User: The target is the sulfur carrier protein ThiS from Thermodesulfobacteriota.

Target sequence: MIVILNGGEVELAGAATLLSLLEGRGISPEVVVAELNGHIVPGSDFGTTALNDGDHLEVLRFVGGG

Starting antibody Fv, numbered sequentially along each chain: VH: QVQLQESGPGLVKPSETLSLTCTVSGGSLSGRIQIDGWIRQPPGKGLEWIGSILSRELTSYNPSLKSRVTISVDTSKNQFSLKMNSMTAADTAVYYCARLGKIRNEEDEFGFYLYVPYWGQGTLVTVSS VL: QSALTQPPSVSGAPGQRVAISCTGSSASISDSNYVHWYQQLPRTAPKLLIYGNDKRPSGVPDRFSGSQSGTSASLVITGLQPEDEADYFCQSWEDGSGSLVFGTGTKVTVL

Predicted starting complex, target first:
């Protein structure tokens, strides 16, 4: 599937959740804020938030050195 | 257009806690991601970032102030706040609230760099006994 | 904390060109981050002048321009006007400390 992540297209394999996206990138859910299709997703919901083809996702964290 | 207005006391005694509130108009604090923060300027001196809050969820603080600073959001009132404990004379400054802009970090998929497109009017806080 | 050094003052006559330097380290200014600039008129809040090294927000005249190279950035004012007399601050993000940092500030005097 293709999602729009932070304004860029990203290809994801099969079924994905917001949590699985973060875990695949080695990013802890406690350090990000996420907006899916114009709505903030609470961090406690990342594991149950399914991603679909064409979804618009904004995921941000404060940079603390790279 | 976003507008920001600081409110709170102009005088704080040494060792006491400063509490300031910023009211946001022309924009919303709910539903969408935004970044708000506080910056201060001692009289006749330069600018110092205090901290920022990413949509009531995550905070980032100036390391030199982190132990005594808390930033919070009240979306029902379109407000965010600064609490700074253990004030001293060195904390006398004009305090600005701000709405921050972001530029994506090309080397960190989720990272961003901050700049300050919207500033409040500023409020002078004097720490004196 | 200030990680960015600016000259304390620069001056020029009306119509002239002045340049303000902003010097950091590889942790604060590099090709992978951005420098921003603010104008502060006397007794007012700062105002965004340049962001993302070289971008002007709407309403900022094109006589203001910015650039970045290596560990330094520069703000240039051409066609200097009396209303340009102000303090100017650069700003970036400092890696390692995780801090938004401002420059030491430059007072521009119009002669």
């Amino acid at each position: 599937m293709i999602v729009i992540l932070n304004g860029g297209e990203v290809e994801l394999a099969g079924a994905a959740t917001l949590l699985s996206l973060l875990e695949g990138r080695g990013i802890s859910p406690e350090v990000v804020v996420a907006e899916l299709n114009g709505h903030i997703v609470p961090g406690s919901d990342f594991g149950t938030t399914a991603l679909n083809d064409g979804d618009h996702l904004e995921v941000l964290r404060f940079v603390g050195g790279g | 257009q976003v507008q920001l207005q600081e409110s709170g006391p102009g005088l704080v005694k040494p060792s006491e806690t400063l509490s300031l509130t910023c009211t946001v108009s022309g924009g919303s604090l709910s539903g969408r991601i935004q970044i708000d923060g506080w910056i201060r300027q001692p009289p006749g001196k330069g600018l110092e970032w205090i901290g920022s809050i990413l949509s009531r969820e995550l905070t980032s603080y100036n390391p030199s102030l982190k132990s005594r600073v808390t930033i919070s959001v009240d979306t029902s009132k379109n407000q965010f706040s600064l609490k700074m404990n253990s004030m001293t004379a060195a904390d006398t400054a004009v305090y600005y609230c701000a709405r921050l802009g972001k530029i994506r970090n090309e080397e960190d998929e989720f990272g961003f760099y901050l700049y300050v497109p919207y500033w409040g009017q500023g409020t002078l806080v004097t720490v004196s006994s | 904390q200030s990680a960015l050094t600016q000259p304390p003052s620069v001056s020029g006559a009306p119509g002239q060109r002045v340049a303000i330097s902003c010097t950091g380290s590889s942790a604060s200014i590099s090709d992978s981050n951005y420098v921003h600039w603010y104008q502060q008129l006397p007794r007012t809040a700062p105002k965004l002048l340049i962001y993302g090294n070289d971008k002007r927000p709407s309403g900022v005249p094109d006589r203001f321009s910015g650039s970045q190279s290596g560990t330094s950035a520069s703000l240039v004012i051409t066609g200097l006007q009396p209303e340009d007399e102000a303090d100017y601050f650069c700003q970036s993000w400092e890696d390692g400390s995780g801090s938004l940092v401002f420059g030491t500030g430059t007072k521009v005097t119009v002669l």

Advisor: Every structure and binding effect discussed here is a computed prediction, and none is measured.

User: The first trial pairs heavy N105S with light W93Q. Heavy N105 grazes target V63, while light W93 rests against it and hydrogen-bonds to its backbone. Does the pair weaken or strengthen predicted binding?

Advisor: Neither; predicted binding is about steady, and the starting design remains the running best. The serine has no lasting contact, and the glutamine only brushes V63. Heavy R104 gains contact with target N6 and a salt bridge to target E58, which may compensate.

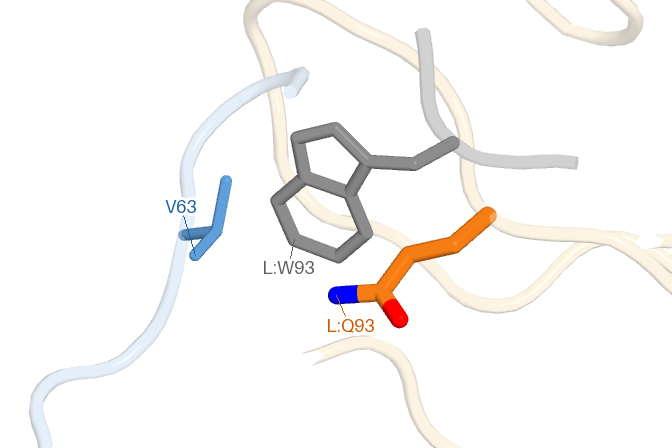
Light W93Q beside target V63, with the old side chain gray, the new one orange and the target blue. Only one of the repeated predictions is pictured each time, with dashes for its possible hydrogen bonds; some don't hold up in repeat predictions, and the text doesn't count them.

User: Heavy R32 touches target G38 and forms a salt bridge with E35, and heavy F112 lies against target L60, R61 and F62. With heavy R32N and F112E, is modelled binding tighter, looser or the same?

Advisor: Looser, as modelled. The asparagine makes a backbone hydrogen bond to E35, without the salt bridge. The glutamate touches L60 and bonds to R61 through the backbone, but leaves F62. Losing a charge pair and putting a carboxylate on a hydrophobic patch could both cost.

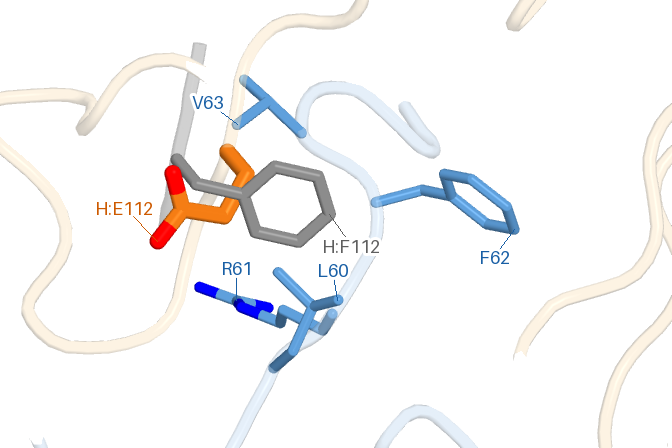
Heavy F112E with target L60, R61, F62 and V63.

User: Do heavy I33S, T59S and F110Y help or hurt? The isoleucine covers target V33, A34, E35 and L60, and the threonine skims target F62. The phenylalanine sits among target L5, L22, R25, I27 and V59.

Advisor: They hurt predicted binding. Heavy S33 hardly reaches E35 and L60, while heavy S59 still skims F62. The tyrosine hydrogen-bonds to R25 but loses L5 and L22. Reduced hydrophobic contact at two sites is a likely cause.

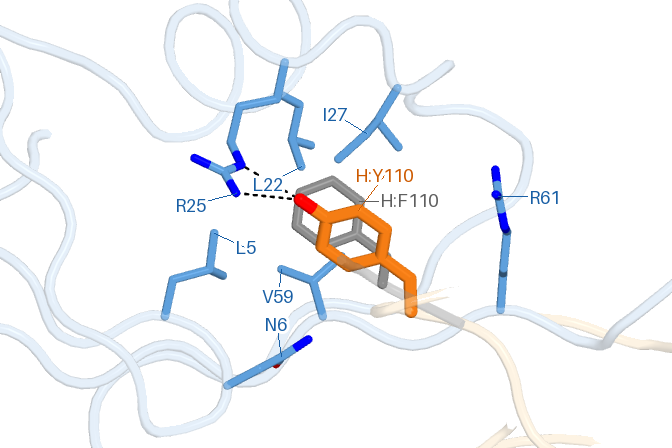
Heavy F110Y among target L5, L22, R25, I27 and V59.

User: Give me a call on heavy I53F, E109V and F110L: keep, cut or indifferent? The isoleucine grazes target F62, the glutamate pairs with target R25, and the phenylalanine fills its pocket while bonding backbone to backbone with target R61.

Advisor: Cut; computed binding worsens. Heavy F53 still only grazes F62, and the valine gives up the salt bridge. The leucine touches target I27, V59 and R61 but loses L5, L22, R25 and the backbone bond, so it probably underfills the pocket.

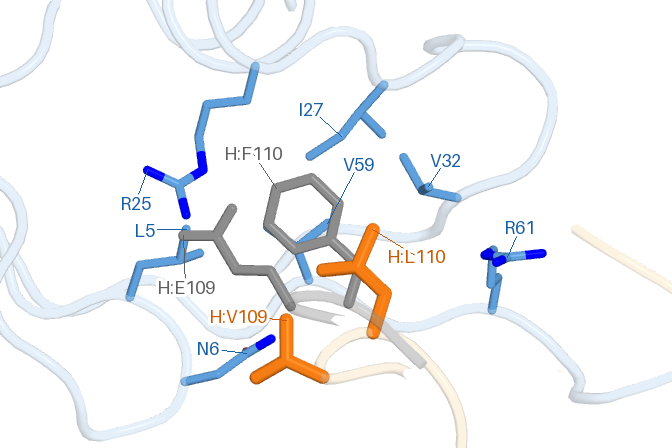
Heavy F110L and E109V near target N6, R25, I27, V59 and R61.

User: Heavy G31 lightly meets target G38, H39 and I40, and heavy L58 covers target V31, V32, V33 and F62. Is a variant with heavy G31R, L58Q and F110Y predicted to be a poorer binder than the running best?

Advisor: Yes, a poorer one in the predictions. The arginine adds a backbone bond with I40, but the glutamine retains only F62, and the tyrosine again loses target L5 and L22. Polar groups seem ill suited to these two greasy sites.

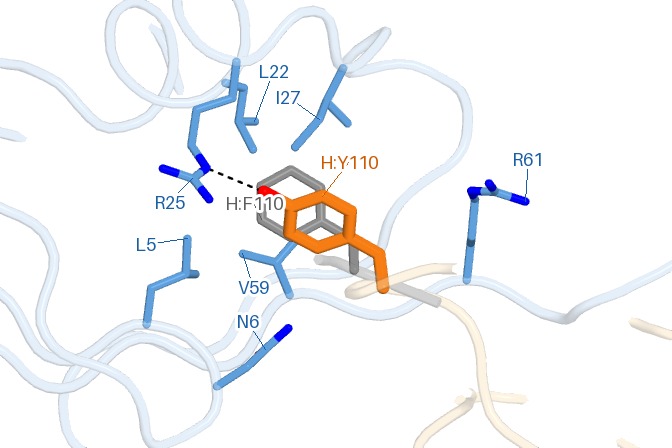
Heavy F110Y with target L5, L22, R25, I27 and R61.

User: Do heavy L58F, K102Y and Y113F weaken or strengthen modelled binding? The leucine lies on that stretch of valines, the lysine touches target L60 and pairs with E58, and heavy Y113 has no stable contact.

Advisor: They strengthen it in the model, and all three enter the running best. Heavy F58 keeps the leucine's partners and adds target E30. Heavy Y102 holds L60 without the salt bridge, and heavy F113 stays off the target. The broader ring in CDR-H2 may cover the valines better, though its effect is not isolated.

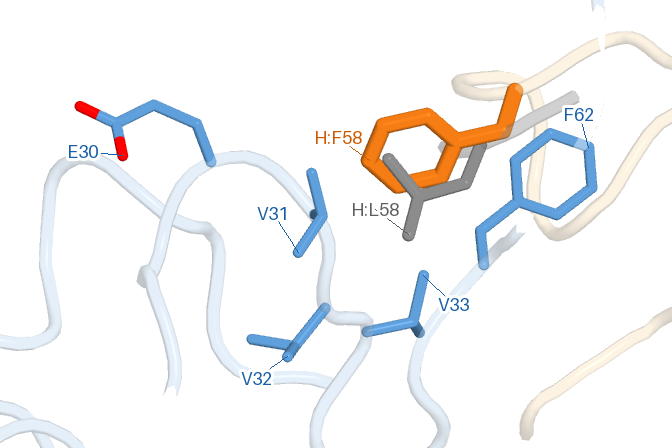
Heavy L58F against target E30, V31, V32, V33 and F62.

User: In that design, heavy S30 brushes target G38, heavy S55 touches target V33, and heavy S60 touches target F62. Is expected binding tighter, looser or the same with heavy S30L, S55R and S60P?

Advisor: It is expected to be looser. The leucine finds no steady partner, the arginine stays on V33, and the proline trades F62 for a faint touch of target G65. Proline may distort this part of CDR-H2.

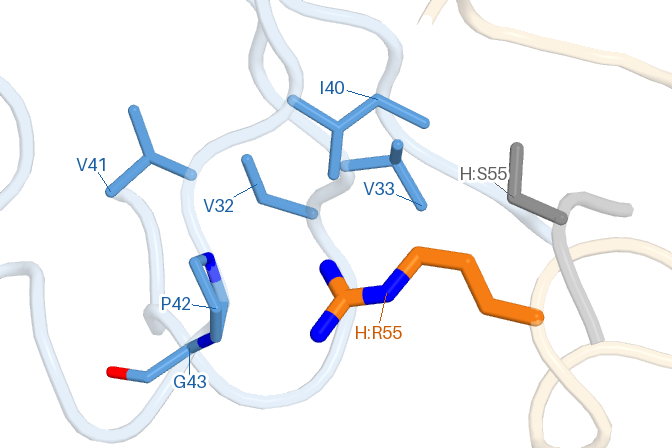
Heavy S55R near target V32, V33 and I40.

User: Do heavy L54R, S55P and F112L help or hurt? The leucine contacts target V33 and F62, the serine V33, and the phenylalanine L60 and R61.

Advisor: They hurt predicted binding badly. The arginine keeps only F62, the proline adds target I40, and heavy L112 exchanges R61 for target V63. Heavy G31 also loses a backbone bond to I40. A new charge beside a rigid proline may unsettle CDR-H2, and the missing ring may add to the loss.

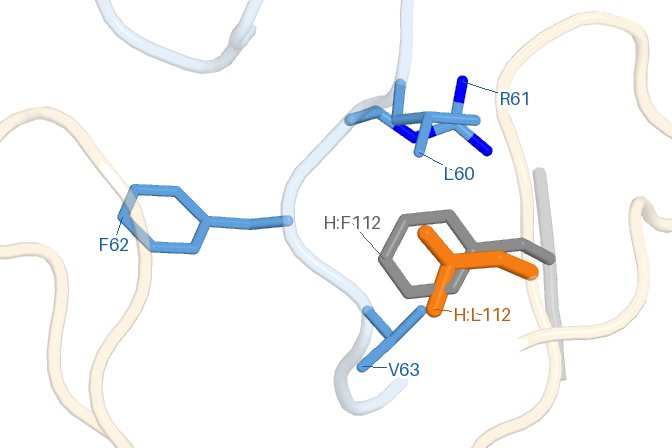
Heavy F112L with target L60, R61, F62 and V63.

User: Keep, cut or indifferent on heavy R32S, I33L and S55V? The arginine pairs with target E35, the isoleucine has a backbone bond to E35 and contacts target V33 and L60, and the serine meets V33.

Advisor: Cut; modelled binding worsens. The leucine and valine both reach target I40, but the salt bridge and backbone bond to E35 disappear, and the leucine leaves V33. CDR-H1's hold on E35 probably matters more than the added contacts.

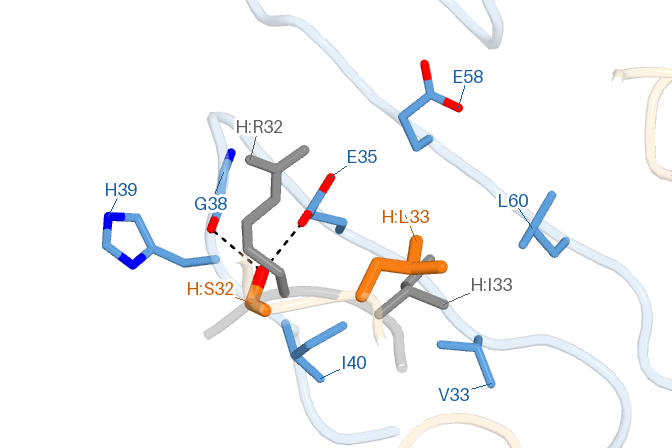
Heavy I33L and R32S near target V33, E35, I40 and L60.

User: Heavy F58 spans target E30 through V33 and F62, heavy R104 bonds to target N6, E58 and V59, and heavy F110 occupies its pocket. Do heavy F58K, R104N and F110W make a poorer predicted binder?

Advisor: Yes, a poorer predicted binder. The lysine bonds to E30's backbone but leaves V31 and V32, and the asparagine scarcely reaches the target. The tryptophan keeps the pocket contacts and adds target L22, so the loss may come from the other two replacements.

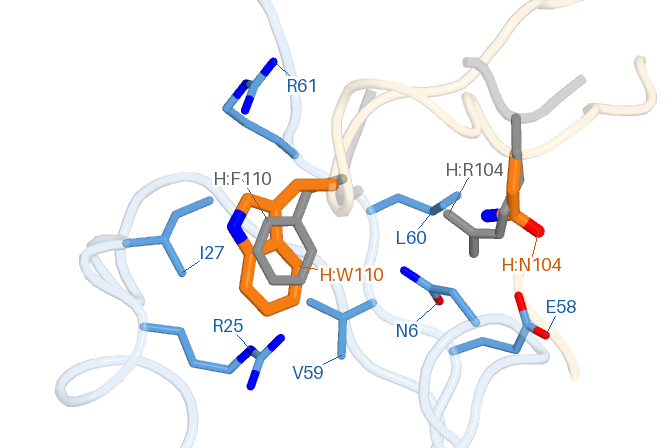
Heavy F110W and R104N near target N6, R25, I27, E58 and R61.

User: Do heavy I33P and Y102F weaken or strengthen computed binding? Both old residues touch target L60, and the isoleucine also holds target V33 and E35.

Advisor: They weaken computed binding. Both new residues contact just L60, and neighboring heavy R32 loses its salt bridge to E35. Proline lacks an amide hydrogen and constrains the backbone, which plausibly disrupts CDR-H1.

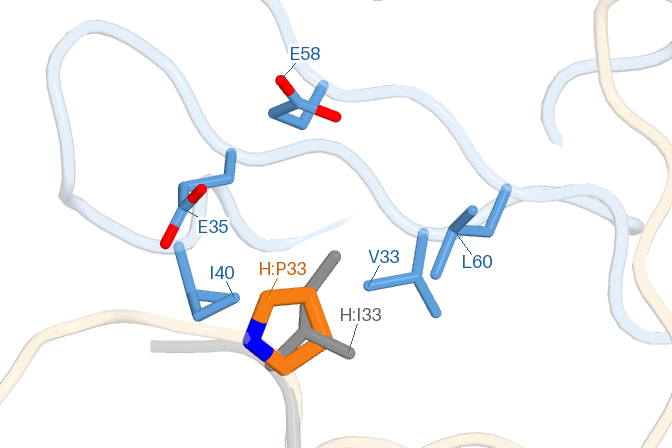
Heavy I33P with target V33, E35, I40, E58 and L60.

User: Give a verdict on heavy E57R and T59F with light W93Q: tighter, looser or the same in the model? The glutamate skims target V32 and V33, the threonine skims F62, and the tryptophan has no stable contact in the running best.

Advisor: Tighter in the model, so all three carry forward. The arginine hydrogen-bonds to V32's backbone, while the phenylalanine only brushes F62 and the glutamine stays clear. Arginine's reach and hydrogen-bond donors offer a plausible explanation, though the credit cannot be assigned to it alone.

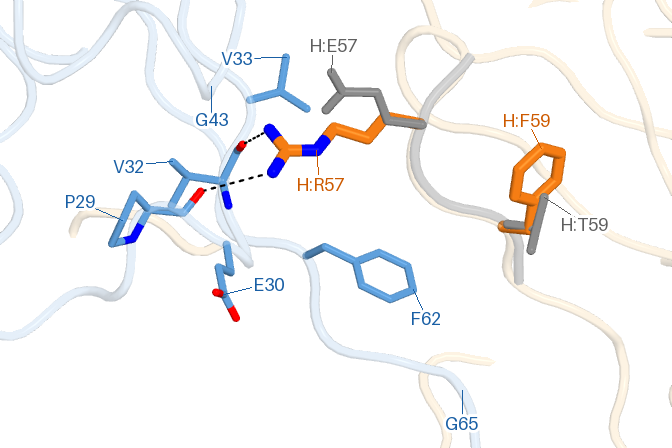
Heavy E57R and T59F near target V32, V33 and F62.

User: Do heavy S55K, F59W and D108P help or hurt? The serine touches target V33, the phenylalanine brushes F62, and the aspartate forms a salt bridge with R61.

Advisor: They hurt expected binding. The lysine shifts to target I40, and the tryptophan gains contact and a backbone bond with target G66. However, the proline loses the salt bridge, and heavy E109 loses its backbone bond to target N6. A hold on the probably flexible tail may not repay those CDR-H3 losses.

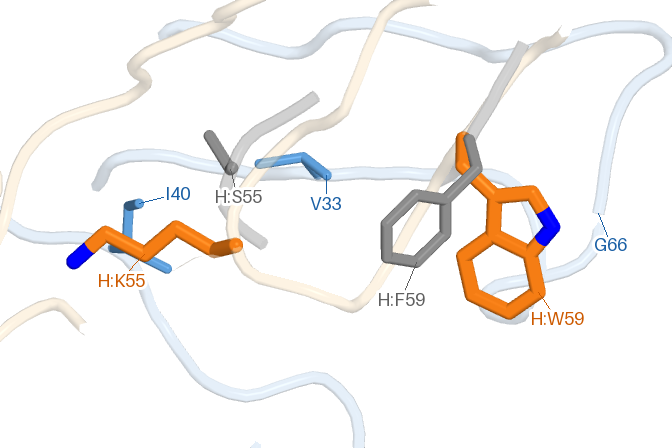
Heavy F59W and S55K with target V33, I40 and G66.

User: Heavy I33 now contacts target V33, E35, E58 and L60, and heavy L54 meets V33. Heavy Y102 lies on L60 and hydrogen-bonds to E58. Keep, cut or indifferent on heavy I33Y, L54V and Y102N?

Advisor: Cut; predicted binding worsens sharply. No reliable bound arrangement emerges, so new contacts cannot explain the result. Crowding by the tyrosine and gaps left by the two smaller residues are only possibilities.

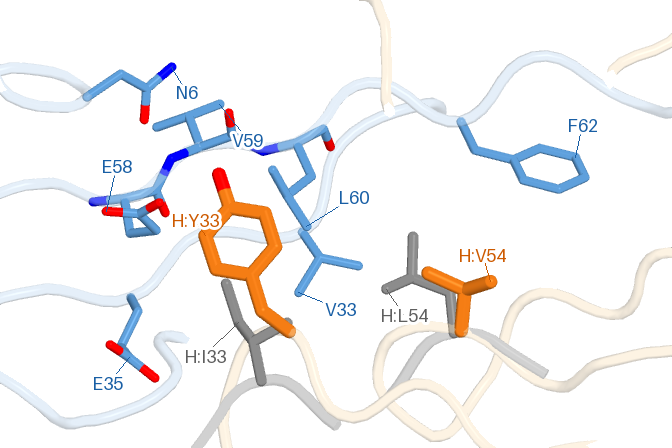
Heavy I33Y and L54V, laid onto the earlier design's pose, near target V33, E35, L60 and F62.

User: Is a variant with heavy R57S, Y102I and F112N a poorer binder in the model? The arginine bonds to target V32, the tyrosine to target E58, and both rings touch target L60.

Advisor: Yes, it is modelled as far poorer. The isoleucine and asparagine still touch L60, but the bonds to V32 and E58 vanish, and CDR-H1 loses bonds to target G38 and I40. The smaller side chains seem to loosen several parts of the interface together.

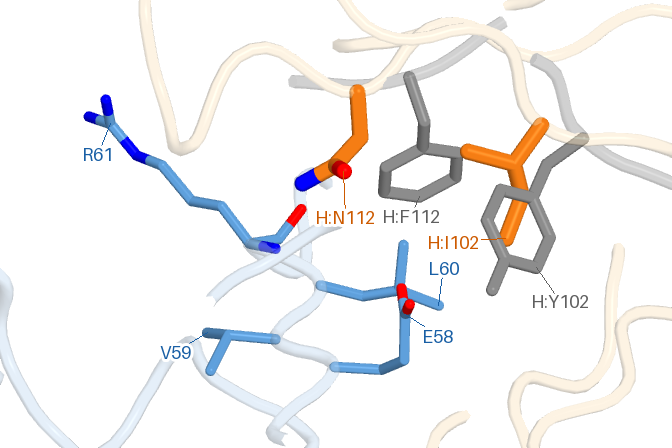
Heavy F112N and Y102I with target E58, V59, L60 and R61.

User: Neither heavy N105 nor heavy L114 holds a steady target contact in the running best. Do heavy N105S and L114A weaken or strengthen predicted binding?

Advisor: They strengthen predicted binding, and both are kept. Neither new residue engages the target, so the effect looks indirect. Heavy S52 and L54 regain target F62, and heavy L54 adds target R61. The smaller alanine may let CDR-H2 settle closer, though the two replacements are not separated.

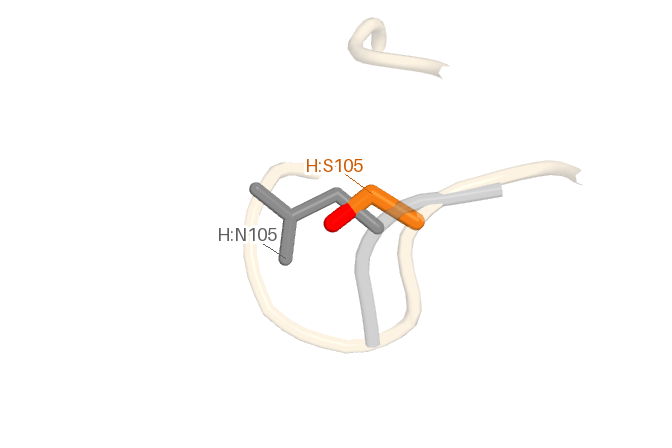
Heavy N105S, with no target residue close enough to be drawn.

User: Is computed binding tighter, looser or the same with heavy I33W, F110I and G111E? The isoleucine holds target V33, E35, E58 and L60, the phenylalanine contacts target L5, I27, V59 and R61, and the glycine grazes L60 and R61.

Advisor: Far looser, as computed, and the running best stands. The complex is too uncertain for contacts to be read. Reshaping two hydrophobic anchors while adding a charge beside one may be more than the interface tolerates.

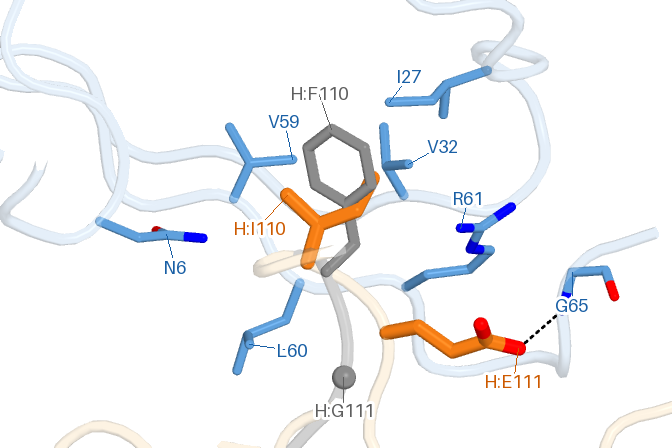
Heavy F110I and G111E near target I27, V59, L60 and R61.

User: Which design is best overall, and what does this target want from a binder?

Advisor: The best design carries heavy E57R, L58F, T59F, K102Y, N105S, Y113F and L114A with light W93Q, and is predicted to bind far better than the start.

Its sequence: VH: QVQLQESGPGLVKPSETLSLTCTVSGGSLSGRIQIDGWIRQPPGKGLEWIGSILSRRFFSYNPSLKSRVTISVDTSKNQFSLKMNSMTAADTAVYYCARLGYIRSEEDEFGFFAYVPYWGQGTLVTVSS VL: QSALTQPPSVSGAPGQRVAISCTGSSASISDSNYVHWYQQLPRTAPKLLIYGNDKRPSGVPDRFSGSQSGTSASLVITGLQPEDEADYFCQSQEDGSGSLVFGTGTKVTVL

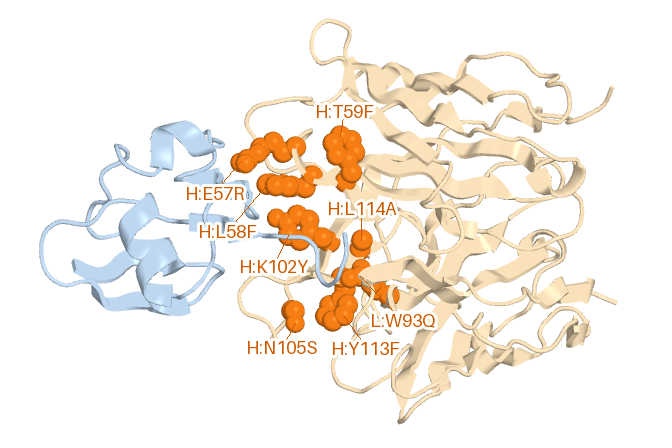
The whole final complex, with the target pale blue, the binder pale orange and side chains that differ from the start as orange spheres.

The heavy chain carries this confidently modelled interface. Because the replacements come in groups, preferences at single positions are inferences.

The predictions favor well-fitted hydrophobic side chains: heavy I33 against target V33 and L60, heavy L54 and F58 over target V33 and F62, heavy F110 among target L5, I27 and V59, and heavy F112 along target L60 to F62.

Around them, the predictions favor complementary charges, pairing heavy R32 with target E35, heavy R104 with target E58, heavy D108 with target R61, and heavy E109 with target R25. Heavy R57 and Y102 add hydrogen bonds to target V32 and E58 respectively, and small residues appear to suit heavy positions 55, 60 and 114.

They argue against replacing heavy I33, L54, F110 or F112, putting a polar side chain at heavy position 58, giving up those four salt bridges, or introducing proline into the contacting loops.